# Side-chain swaps in an antibody Fv against Rmi1

The target was RecQ-mediated genome instability protein 1 (Rmi1) from *Schizosaccharomyces pombe*.

Target sequence: MNQTTTLSTELTELGVRVQNRWLQSLLDYLAKKHSTGANTTPQLVMQYLVASDIRESTTSEGAAPYIVSEQHNVRIENTMLLQIVRVREIGISIVNQLEYLNDLEELKKLKGQKVIRLVHDESGDEEQNDDDGLTEAQDAVQKGSELKKMCRLILEDSNGQRFWGLERKPIKGIQLSTKLGTKLLVKNVLVRRGVLMLDPNNTTILGGSIEEWDKDYFPKRLIEELKGELSKTKA

Starting Fv, numbered sequentially along each chain: VH: QITLKESGPTLVKPTQTLTLTCTFSGFSLSTYSVGVSWIRQPPGKALEWLASIWYKDDTYNNPSLKSRLTVTKDTSKNQVVLTMTNMDPVDTATYYCAREYYGSVGHYAFDIWGQGTLVTVSS VL: DIQMTQSPSSLSTSVGDRVTITCRASQDIRNYLAWYQQKPGKAPKLLIYAASWLQSGVASRFSGSGSGTDFTFTISSLQPEDVATYFCQQYVSWPYTFGQGTKLEIK

Here is the predicted structure of the unmutated complex.
């Protein structure tokens, strides 16, 4: 009977407070696709929500308020729904990060060249391309595929308020390649000097992304952003 | 980069069947959030929506064209195919494929279009 | 079918002028209204969706308003590159339908 009310209640129990107008818009869209409209579940709604901008899809209305700015050694018991705006590795120098990212780009080009060469001149002159840098670069990249020590995040809530988050212990799925707009649920987080102290016990990765933010970002635009950050520190 | 491109014959004789292929990249028809549609535009006239297809082969055809339209897909090739039977000179138009997308802020109409292909129907 | 009627059918004005185009639906389409720009020989480009939301990458001089049956598209200060035909479209229900278009020219 009250499909939107029922779905909203179920989503709130999962830690997500949806805007009614966003939910109704989604239900209108799904109804046009008759094969799924009558059986809309909270799980299906979540698939769309993790791809959404939570500033438009969710609300803080009815949730207990929280304060992060200027707090120190305070635990926020609330569940916070957040989306990742940026990821930065802060335990490894920018120069080493750029070297890693450029190696990934070079490996990608070499795979393309190798595939093209295999198609264009596969007959007979396959001499020794086993000992070119392609195979060794592939192995090095695969073995060091997660260049990671400690990430710092820019996080954003339903109201567009942004927070620093520091990865205190490794969280699986948080790395330089994590998609922009990835959704997190953060519970019982310790705040130090206005920074959310994230770890696997207080952080759940819901997934998703925001297409407009993440499109063509990793690694090419990340490289350009890091180069800009490096030049500012040298100046 | 998200792109769509139409391909197929540019000249068709009356009564023949037109087959157009839309090849796209940068997304897939693997979720209910994305659909691909065919829209046509006769020279100097309004756009006309023809048909749409989604992930689970849910298809919708413009009732004004009755059963002349068939839309199919090949998800592994990122292709959508329009088949239109019994072509007539009035069907001369530029044919577009376009993406319909439920995105970050809600339901976008047709957010990305192919460049279009002109199909002329004449003897 | 929901009919979409645009006004005017053509418009000639000067760079820097405010441009207003209207679109009327034959029945209530709530806010499921999009505006497209189409330059000669090119595919349509989405400018506005949900009656008033600006598509990413679209200049802020473009705007839309309205709900129900009456909708307005505005260019706050016309630029030379805005010469095009503009279409409205409803996407509330099948079949999706388009306005006949408004051809915009510069004097």
């Amino acid at each position: 009977m009250n499909q939107t009310t029922t779905l909203s209640t179920e989503l709130t129990e999962l830690g997500v407070r949806v805007q009614n107008r966003w939910l109704q818009s989604l239900l209108d869209y799904l109804a046009k696709k008759h094969s799924t409209g009558a059986n809309t579940t909270p799980q299906l709604v979540m698939q769309y929500l993790v791809a959404s901008d939570i500033r438009e899809s969710t609300t803080s209305e009815g949730a207990a308020p929280y304060i992060v700015s200027e707090q120190h050694n305070v635990r926020i018991e609330n569940t916070m729904l957040l989306q990742i705006v940026r990821v930065r590795e802060i335990g490894i120098s920018i120069v080493n990060q750029l070297e890693y990212l450029n190696d990934l780009e070079e490996l990608k080009k070499l795979k393309g060249q190798k595939v093209i060469r295999l198609v264009h001149d596969e007959s007979g002159d396959e001499e020794q391309n086993d000992d070119d840098g392609l195979t060794e670069a592939q192995d090095a990249v695969q073995k060091g595929s997660e260049l990671k020590k400690m990430c710092r995040l820019i996080l954003e809530d339903s109201n567009g308020q942004r927070f620093w988050g520091l990865e205190r212990k490794p969280i699986k799925g948080i790395q330089l390649s994590t998609k922009l707009g990835t959704k997190l649920l953060v519970k019982n987080v310790l705040v130090r000097r206005g920074v959310l102290m994230l770890d696997p016990n207080n952080t759940t990765i819901l997934g998703g992304s925001i297409e407009e933010w993440d499109k063509d970002y990793f690694p090419k635009r990340l490289i350009e952003e890091l180069k800009g950050e490096l030049s500012k520190t040298k100046a | 980069q998200i792109t769509l491109k139409e391909s197929g014959p540019t000249l068709v004789k009356p009564t023949q069947t037109l087959t157009l292929t839309c090849t796209f990249s940068g997304f897939s028809l693997s979720t209910y959030s994305v659909g691909v549609s065919w829209i046509r535009q006769p020279p100097g006239k309004a756009l006309e929506w023809l048909a749409s297809i989604w992930y689970k082969d849910d298809t919708y055809n413009n009732p004004s064209l009755k059963s002349r339209l068939t839309v199919t897909k090949d998800t592994s090739k990122n292709q959508v195919v329009l088949t239109m039977t019994n072509m007539d000179p009035v069907d001369t138009a530029t044919y577009y494929c376009a993406r319909e997308y439920y995105g970050s802020v809600g339901h976008y109409a047709f957010d990305i279009w192919g460049q279009g292909t002109l199909v002329t129907v004449s003897s | 079918d929901i009919q979409m009627t645009q006004s005017p059918s053509s418009l000639s004005t000067s760079v820097g002028d405010r441009v207003t185009i209207t679109c009327r639906a034959s029945q209530d389409i709530r806010n499921y209204l999009a505006w497209y720009q189409q330059k000669p020989g090119k595919a349509p480009k989405l400018l506005i969706y949900a009656a008033s939301w600006l598509q990413s990458g679209v200049a802020s001089r473009f705007s839309g308003s309205g709900s129900g049956t009456d909708f307005t598209f505005t260019i706050s200060s016309l630029q030379p590159e805005d010469v095009a035909t503009y279409f409205c479209q409803q996407y509330v229900s099948w079949p999706y339908t388009f306005g006949q278009g408004t051809k915009l020219e510069i004097k």

All structures and binding effects here came from a prediction model, not from laboratory measurements.

## Heavy-chain S33 to F, light-chain Y91 to E

Heavy-chain S33 hydrogen-bonded through its backbone to target Y29 and Y48, as light-chain Y91 did to target K32. Swapping them to F and E gave a poorer predicted binder than the start. The Fv docked differently, with F33 against target R21, W22 and S25 and E91 only grazing target K32. The ring may have been too bulky, but neither swap was tested alone.

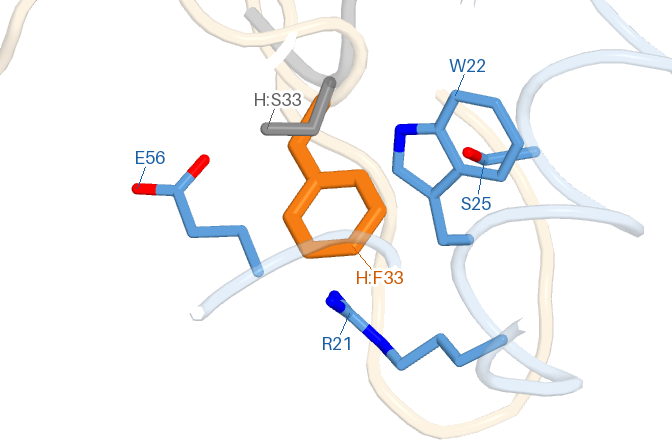
Heavy-chain S (gray) to F (orange) at position 33 near target R21, W22 and S25 (blue), with the old binder overlaid on the new pose. Throughout, dashed lines are the polar contacts of just the one model drawn; the description keeps to bonds found in a majority of the models.

## Heavy-chain W54 to H and Y101 to K

Heavy-chain W54 rested against target Y29 and K33, and heavy-chain Y101 against target E211. With H and K in their places, the candidate was far less likely to bind, by the model. It could not be placed reliably, perhaps because large aromatic surfaces were lost.

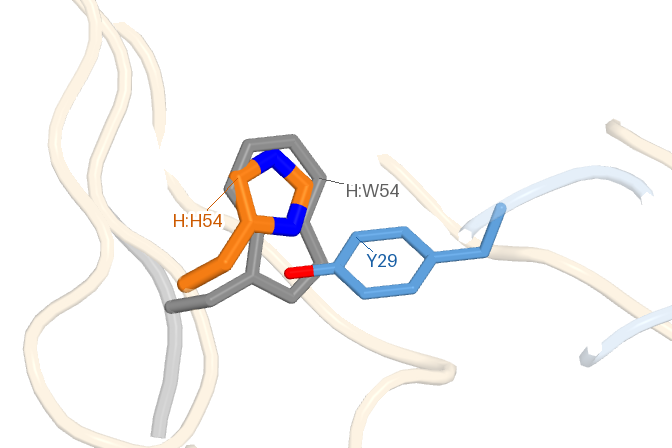
Heavy-chain W to H at position 54 near target Y29, with the old binder overlaid.

## Heavy-chain W54 to Y, light-chain V92 to D

The same heavy-chain W54 became Y, while light-chain V92, which only brushed target K32, became D. The pair was predicted to be beneficial, making this candidate the incumbent. Y54 kept contact with target K33, D92 formed a salt bridge and backbone hydrogen bond with target K32, and heavy-chain Y102 gained a hydrogen bond to target S25. Pairing an acid with lysine plausibly helped, though either swap could have contributed.

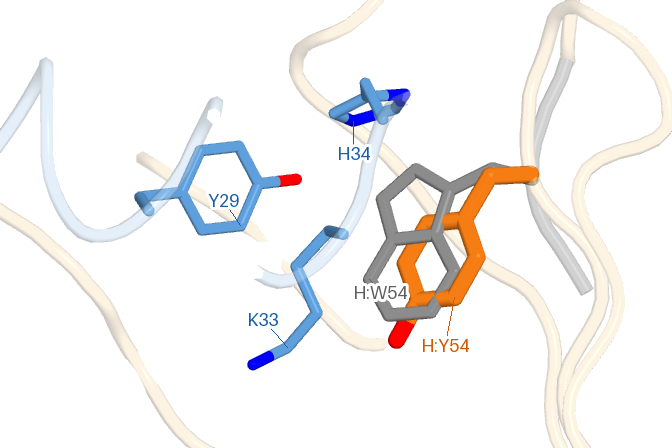
Heavy-chain W to Y at position 54 beside target Y29, K33 and H34.

## Heavy-chain E100 to Q, light-chain D92 to V

Heavy-chain E100, scarcely touching target K33, became Q, and light-chain D92, paired with target K32, reverted to V. The result was a much poorer predicted binder, with no dependable placement. Removing acids near these lysines may have weakened the electrostatic attraction.

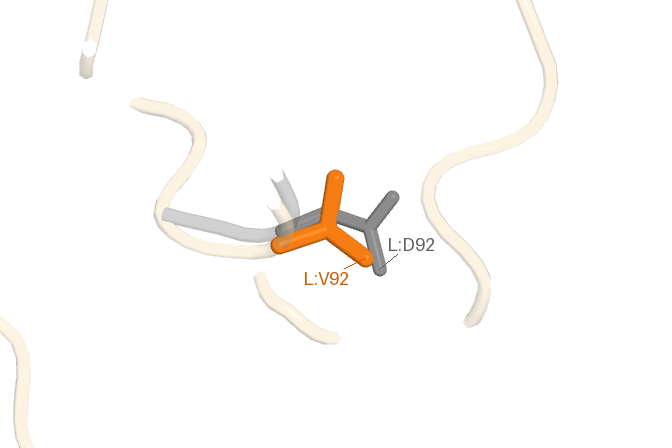
Light-chain D to V at position 92, with the old binder overlaid.

## Light-chain W53 to R

The light-chain swap of W to R at position 53 replaced a ring that only skimmed target E56. This candidate was more likely to bind, by the model, and became the incumbent. R53 formed a salt bridge with E56, suggesting that a positive charge suited this acidic spot better than aromatic bulk.

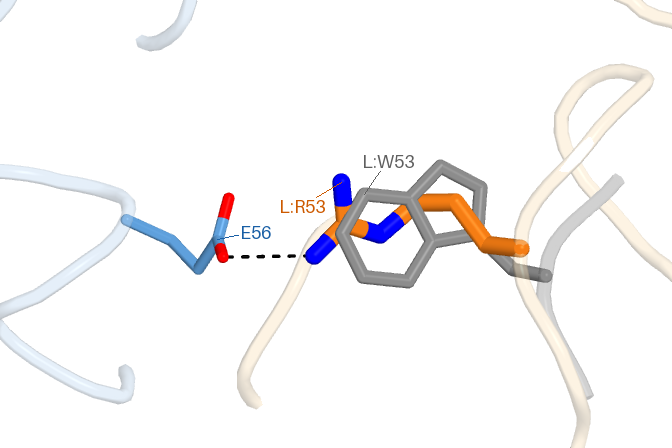
Light-chain W to R at position 53 beside target E56.

## Heavy-chain R99 to H

Heavy-chain R99 formed a salt bridge with target E211. Changing it to H was predicted to be strongly deleterious. No reliable complex emerged, probably because histidine, shorter and mostly uncharged, could not maintain that pairing.

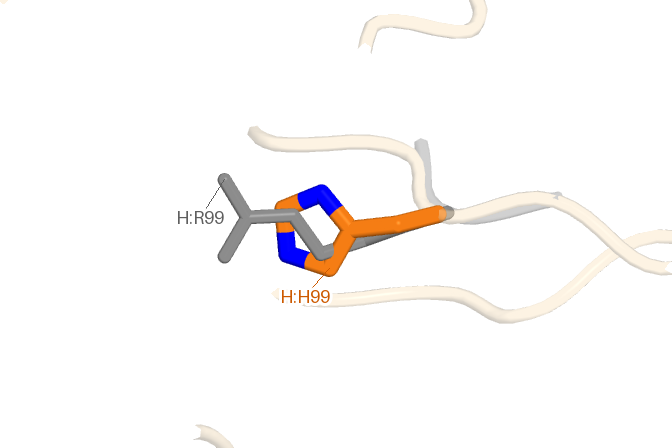
Heavy-chain R to H at position 99, with the old binder overlaid.

## Light-chain R30 to N

Light-chain R30 paired with target D28 while lying near the like charge of target K32. With N there, the Fv was a far poorer predicted binder. The pose changed, and N30 found no lasting partner. The salt bridge may have helped orient this particular incumbent.

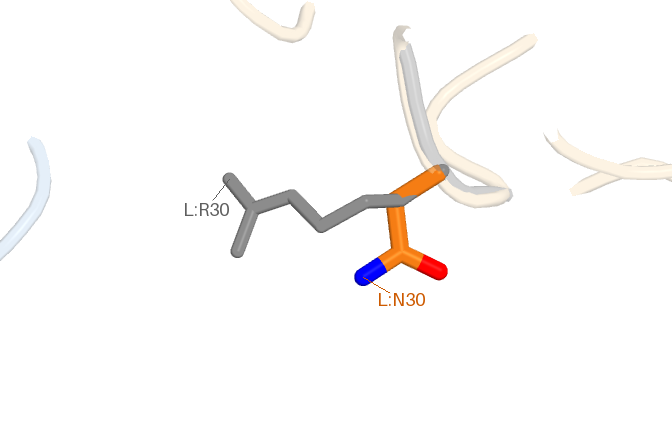
Light-chain R to N at position 30, with the old binder overlaid.

## Heavy-chain V105 to F

Heavy-chain V105 leaned on target E56. Swapping it to F made the candidate less likely to bind, by the model. F105 still touched E56, while heavy-chain Y32 shifted from target Y29, K33 and H34 toward L44, Q47 and Y48. A large nonpolar ring probably offered little among acidic neighbors.

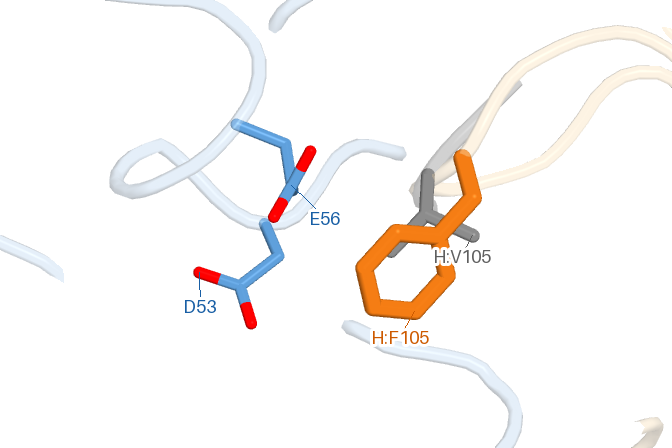
Heavy-chain V to F at position 105 beside target D53 and E56.

## Heavy-chain V105 to Y

Heavy-chain V105, still against target E56, next became Y. This gave a slightly better predicted binder and a new incumbent. Y105 contacted target D53, E56 and E212 and hydrogen-bonded to D53, while heavy-chain S104 gained a bond to the backbone of target A51. The contrast with F suggested that the hydroxyl made a ring acceptable here.

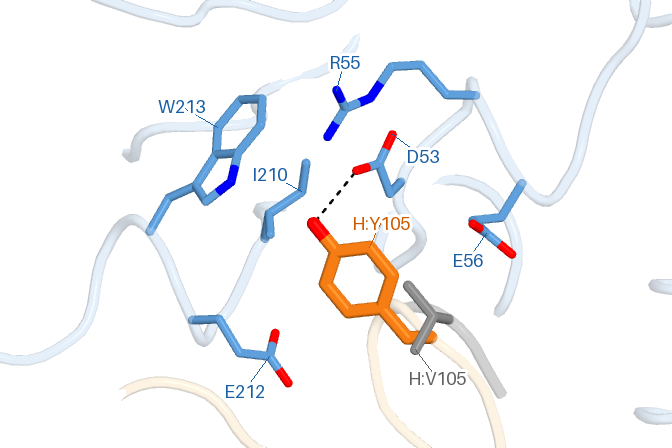
Heavy-chain V to Y at position 105 among target D53, E56 and E212.

## Heavy-chain Y101 to R and S104 to I, light-chain R30 to N

Heavy-chain Y101 touched target E211, heavy-chain S104 hydrogen-bonded to target A51, D53, E211 and E212, and light-chain R30 paired with target D28. Swapping them to R, I and N was predicted to be highly deleterious. The placement was unreliable. Losing serine's hydroxyl may have hurt, but N30 had already been costly alone.

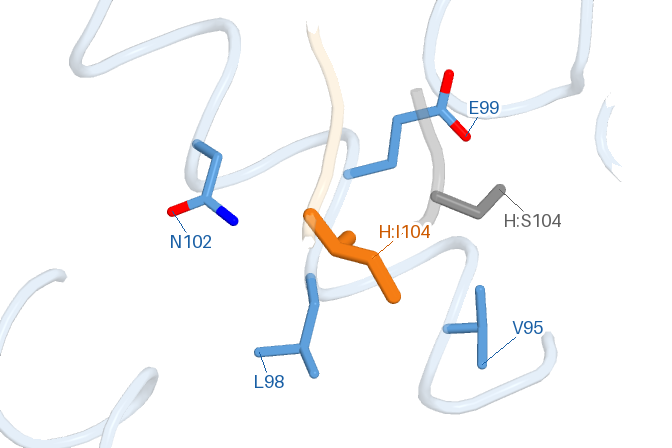
Heavy-chain S to I at position 104 near target V95, L98, E99 and N102, with the old binder overlaid.

## Heavy-chain S33 to A and H107 to K, light-chain W94 to E

Heavy-chain S33 and H107 lay against target Y48 and Y29, respectively, and light-chain W94 against target K33. With A, K and E in their places, binding was far less likely, by the model. A33 preserved serine's contacts and E94 formed a salt bridge with target K33, but K107 sat close to target K32 and K33. Repulsion there was a plausible cause, though not an isolated one.

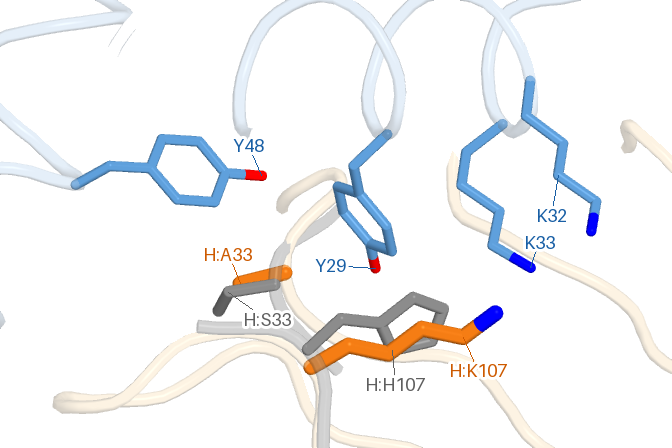
Heavy-chain S to A at position 33 and H to K at position 107, with target Y29, K32, K33 and Y48.

## Heavy-chain S33 to V and S104 to H, light-chain S56 to Y

Heavy-chain S33, against target Y48, became V; heavy-chain S104, bonded around target D53 and E212, became H; and light-chain S56, grazing target E212, became Y. A much poorer predicted binder resulted. V33 lost the backbone bond to target Y48, while Y56 remained peripheral. H104 kept a hydrogen bond to target E212 but lost the others, and heavy-chain Y105 let go of target D53 and E212. Histidine may have crowded a site sized for serine.

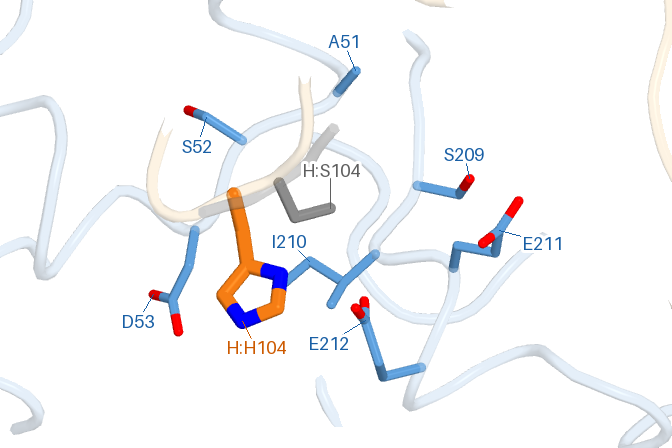
Heavy-chain S to H at position 104 among target A51, S52, D53, E211 and E212.

## Heavy-chain S33 to G, K56 to D and H107 to W

Heavy-chain S33 and H107 touched target Y48 and Y29, while heavy-chain K56 had no consistent partner. Together, G at 33, D at 56 and W at 107 were predicted to be beneficial and were carried forward. G33 made little contact, but W107 spread across target D28, Y29 and K32. D56 hydrogen-bonded to target S35 and, along with heavy-chain D58, formed a salt bridge to target K33. Charge matching and broader packing could both have contributed.

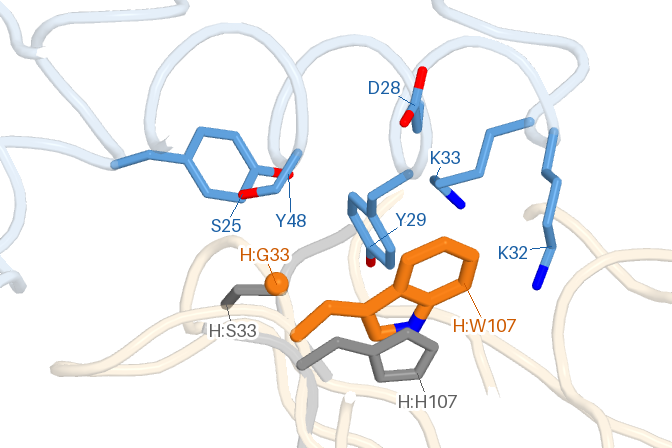
Heavy-chain H to W at position 107 and S to G at position 33, with target D28, Y29, K32 and Y48.

## Heavy-chain Y55 to V, light-chain R30 to S

Heavy-chain Y55 touched target K33 and hydrogen-bonded to target Y48, while light-chain R30 paired with target D28. Swapping them to V and S was predicted to be roughly neutral, so the incumbent stayed. Neither replacement made much contact. Heavy-chain D56 and D58 lost their salt bridges, but heavy-chain G33 gained backbone bonds to target Y29 and Y48, possibly compensating. R30 thus appeared dispensable in this setting.

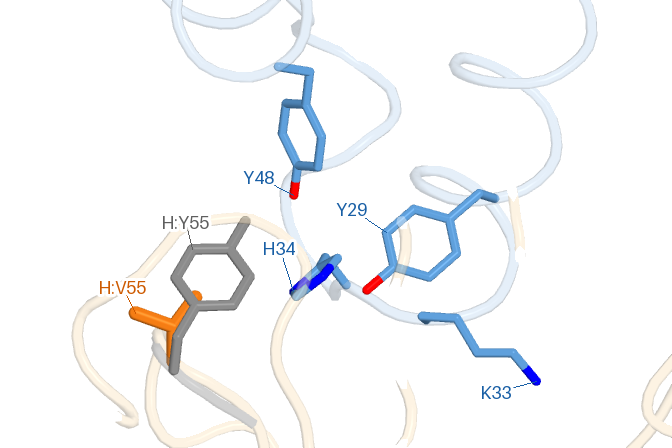
Heavy-chain Y to V at position 55 near target Y29, K33, H34 and Y48.

## The resulting design and what the predictions favored

The best candidate, a far better predicted binder than the start, carried heavy-chain G33, Y54, D56, Y105 and W107 with light-chain R53 and D92.

Its sequence: VH: QITLKESGPTLVKPTQTLTLTCTFSGFSLSTYGVGVSWIRQPPGKALEWLASIYYDDDTYNNPSLKSRLTVTKDTSKNQVVLTMTNMDPVDTATYYCAREYYGSYGWYAFDIWGQGTLVTVSS VL: DIQMTQSPSSLSTSVGDRVTITCRASQDIRNYLAWYQQKPGKAPKLLIYAASRLQSGVASRFSGSGSGTDFTFTISSLQPEDVATYFCQQYDSWPYTFGQGTKLEIK

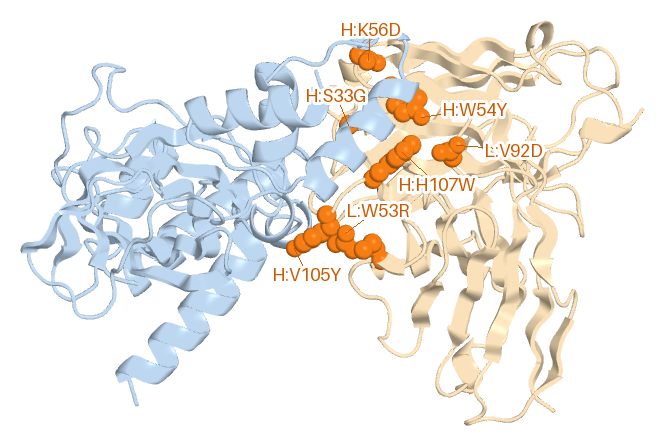
The final complex, with the target pale blue, the binder pale orange and side chains that differ from the start as orange spheres.

The predictions favored matching local charge. Arginines at heavy-chain 99 and light-chain 53 met target E211 and E56, while acids at heavy-chain 56 and 58 met target K33. Light-chain D92 fit this pattern too, although its salt bridge was absent from the final complex. The value of light-chain R30 seemed to depend on context.

Along the target helix bearing Y29, the favored design placed aromatics at heavy-chain 102 (never varied) and 107, with a small residue at heavy-chain 33. Near target D53 and E212, the model preferred hydroxyls: compact S at heavy-chain 104 and Y at 105.

In the heavy chain, the predictions argued against losing the charge at 99 or putting F at 105. Less certainly, since these swaps came in groups, they also disfavored bulk at 33 or 104, a positive charge at 107, and basic replacements for Y101.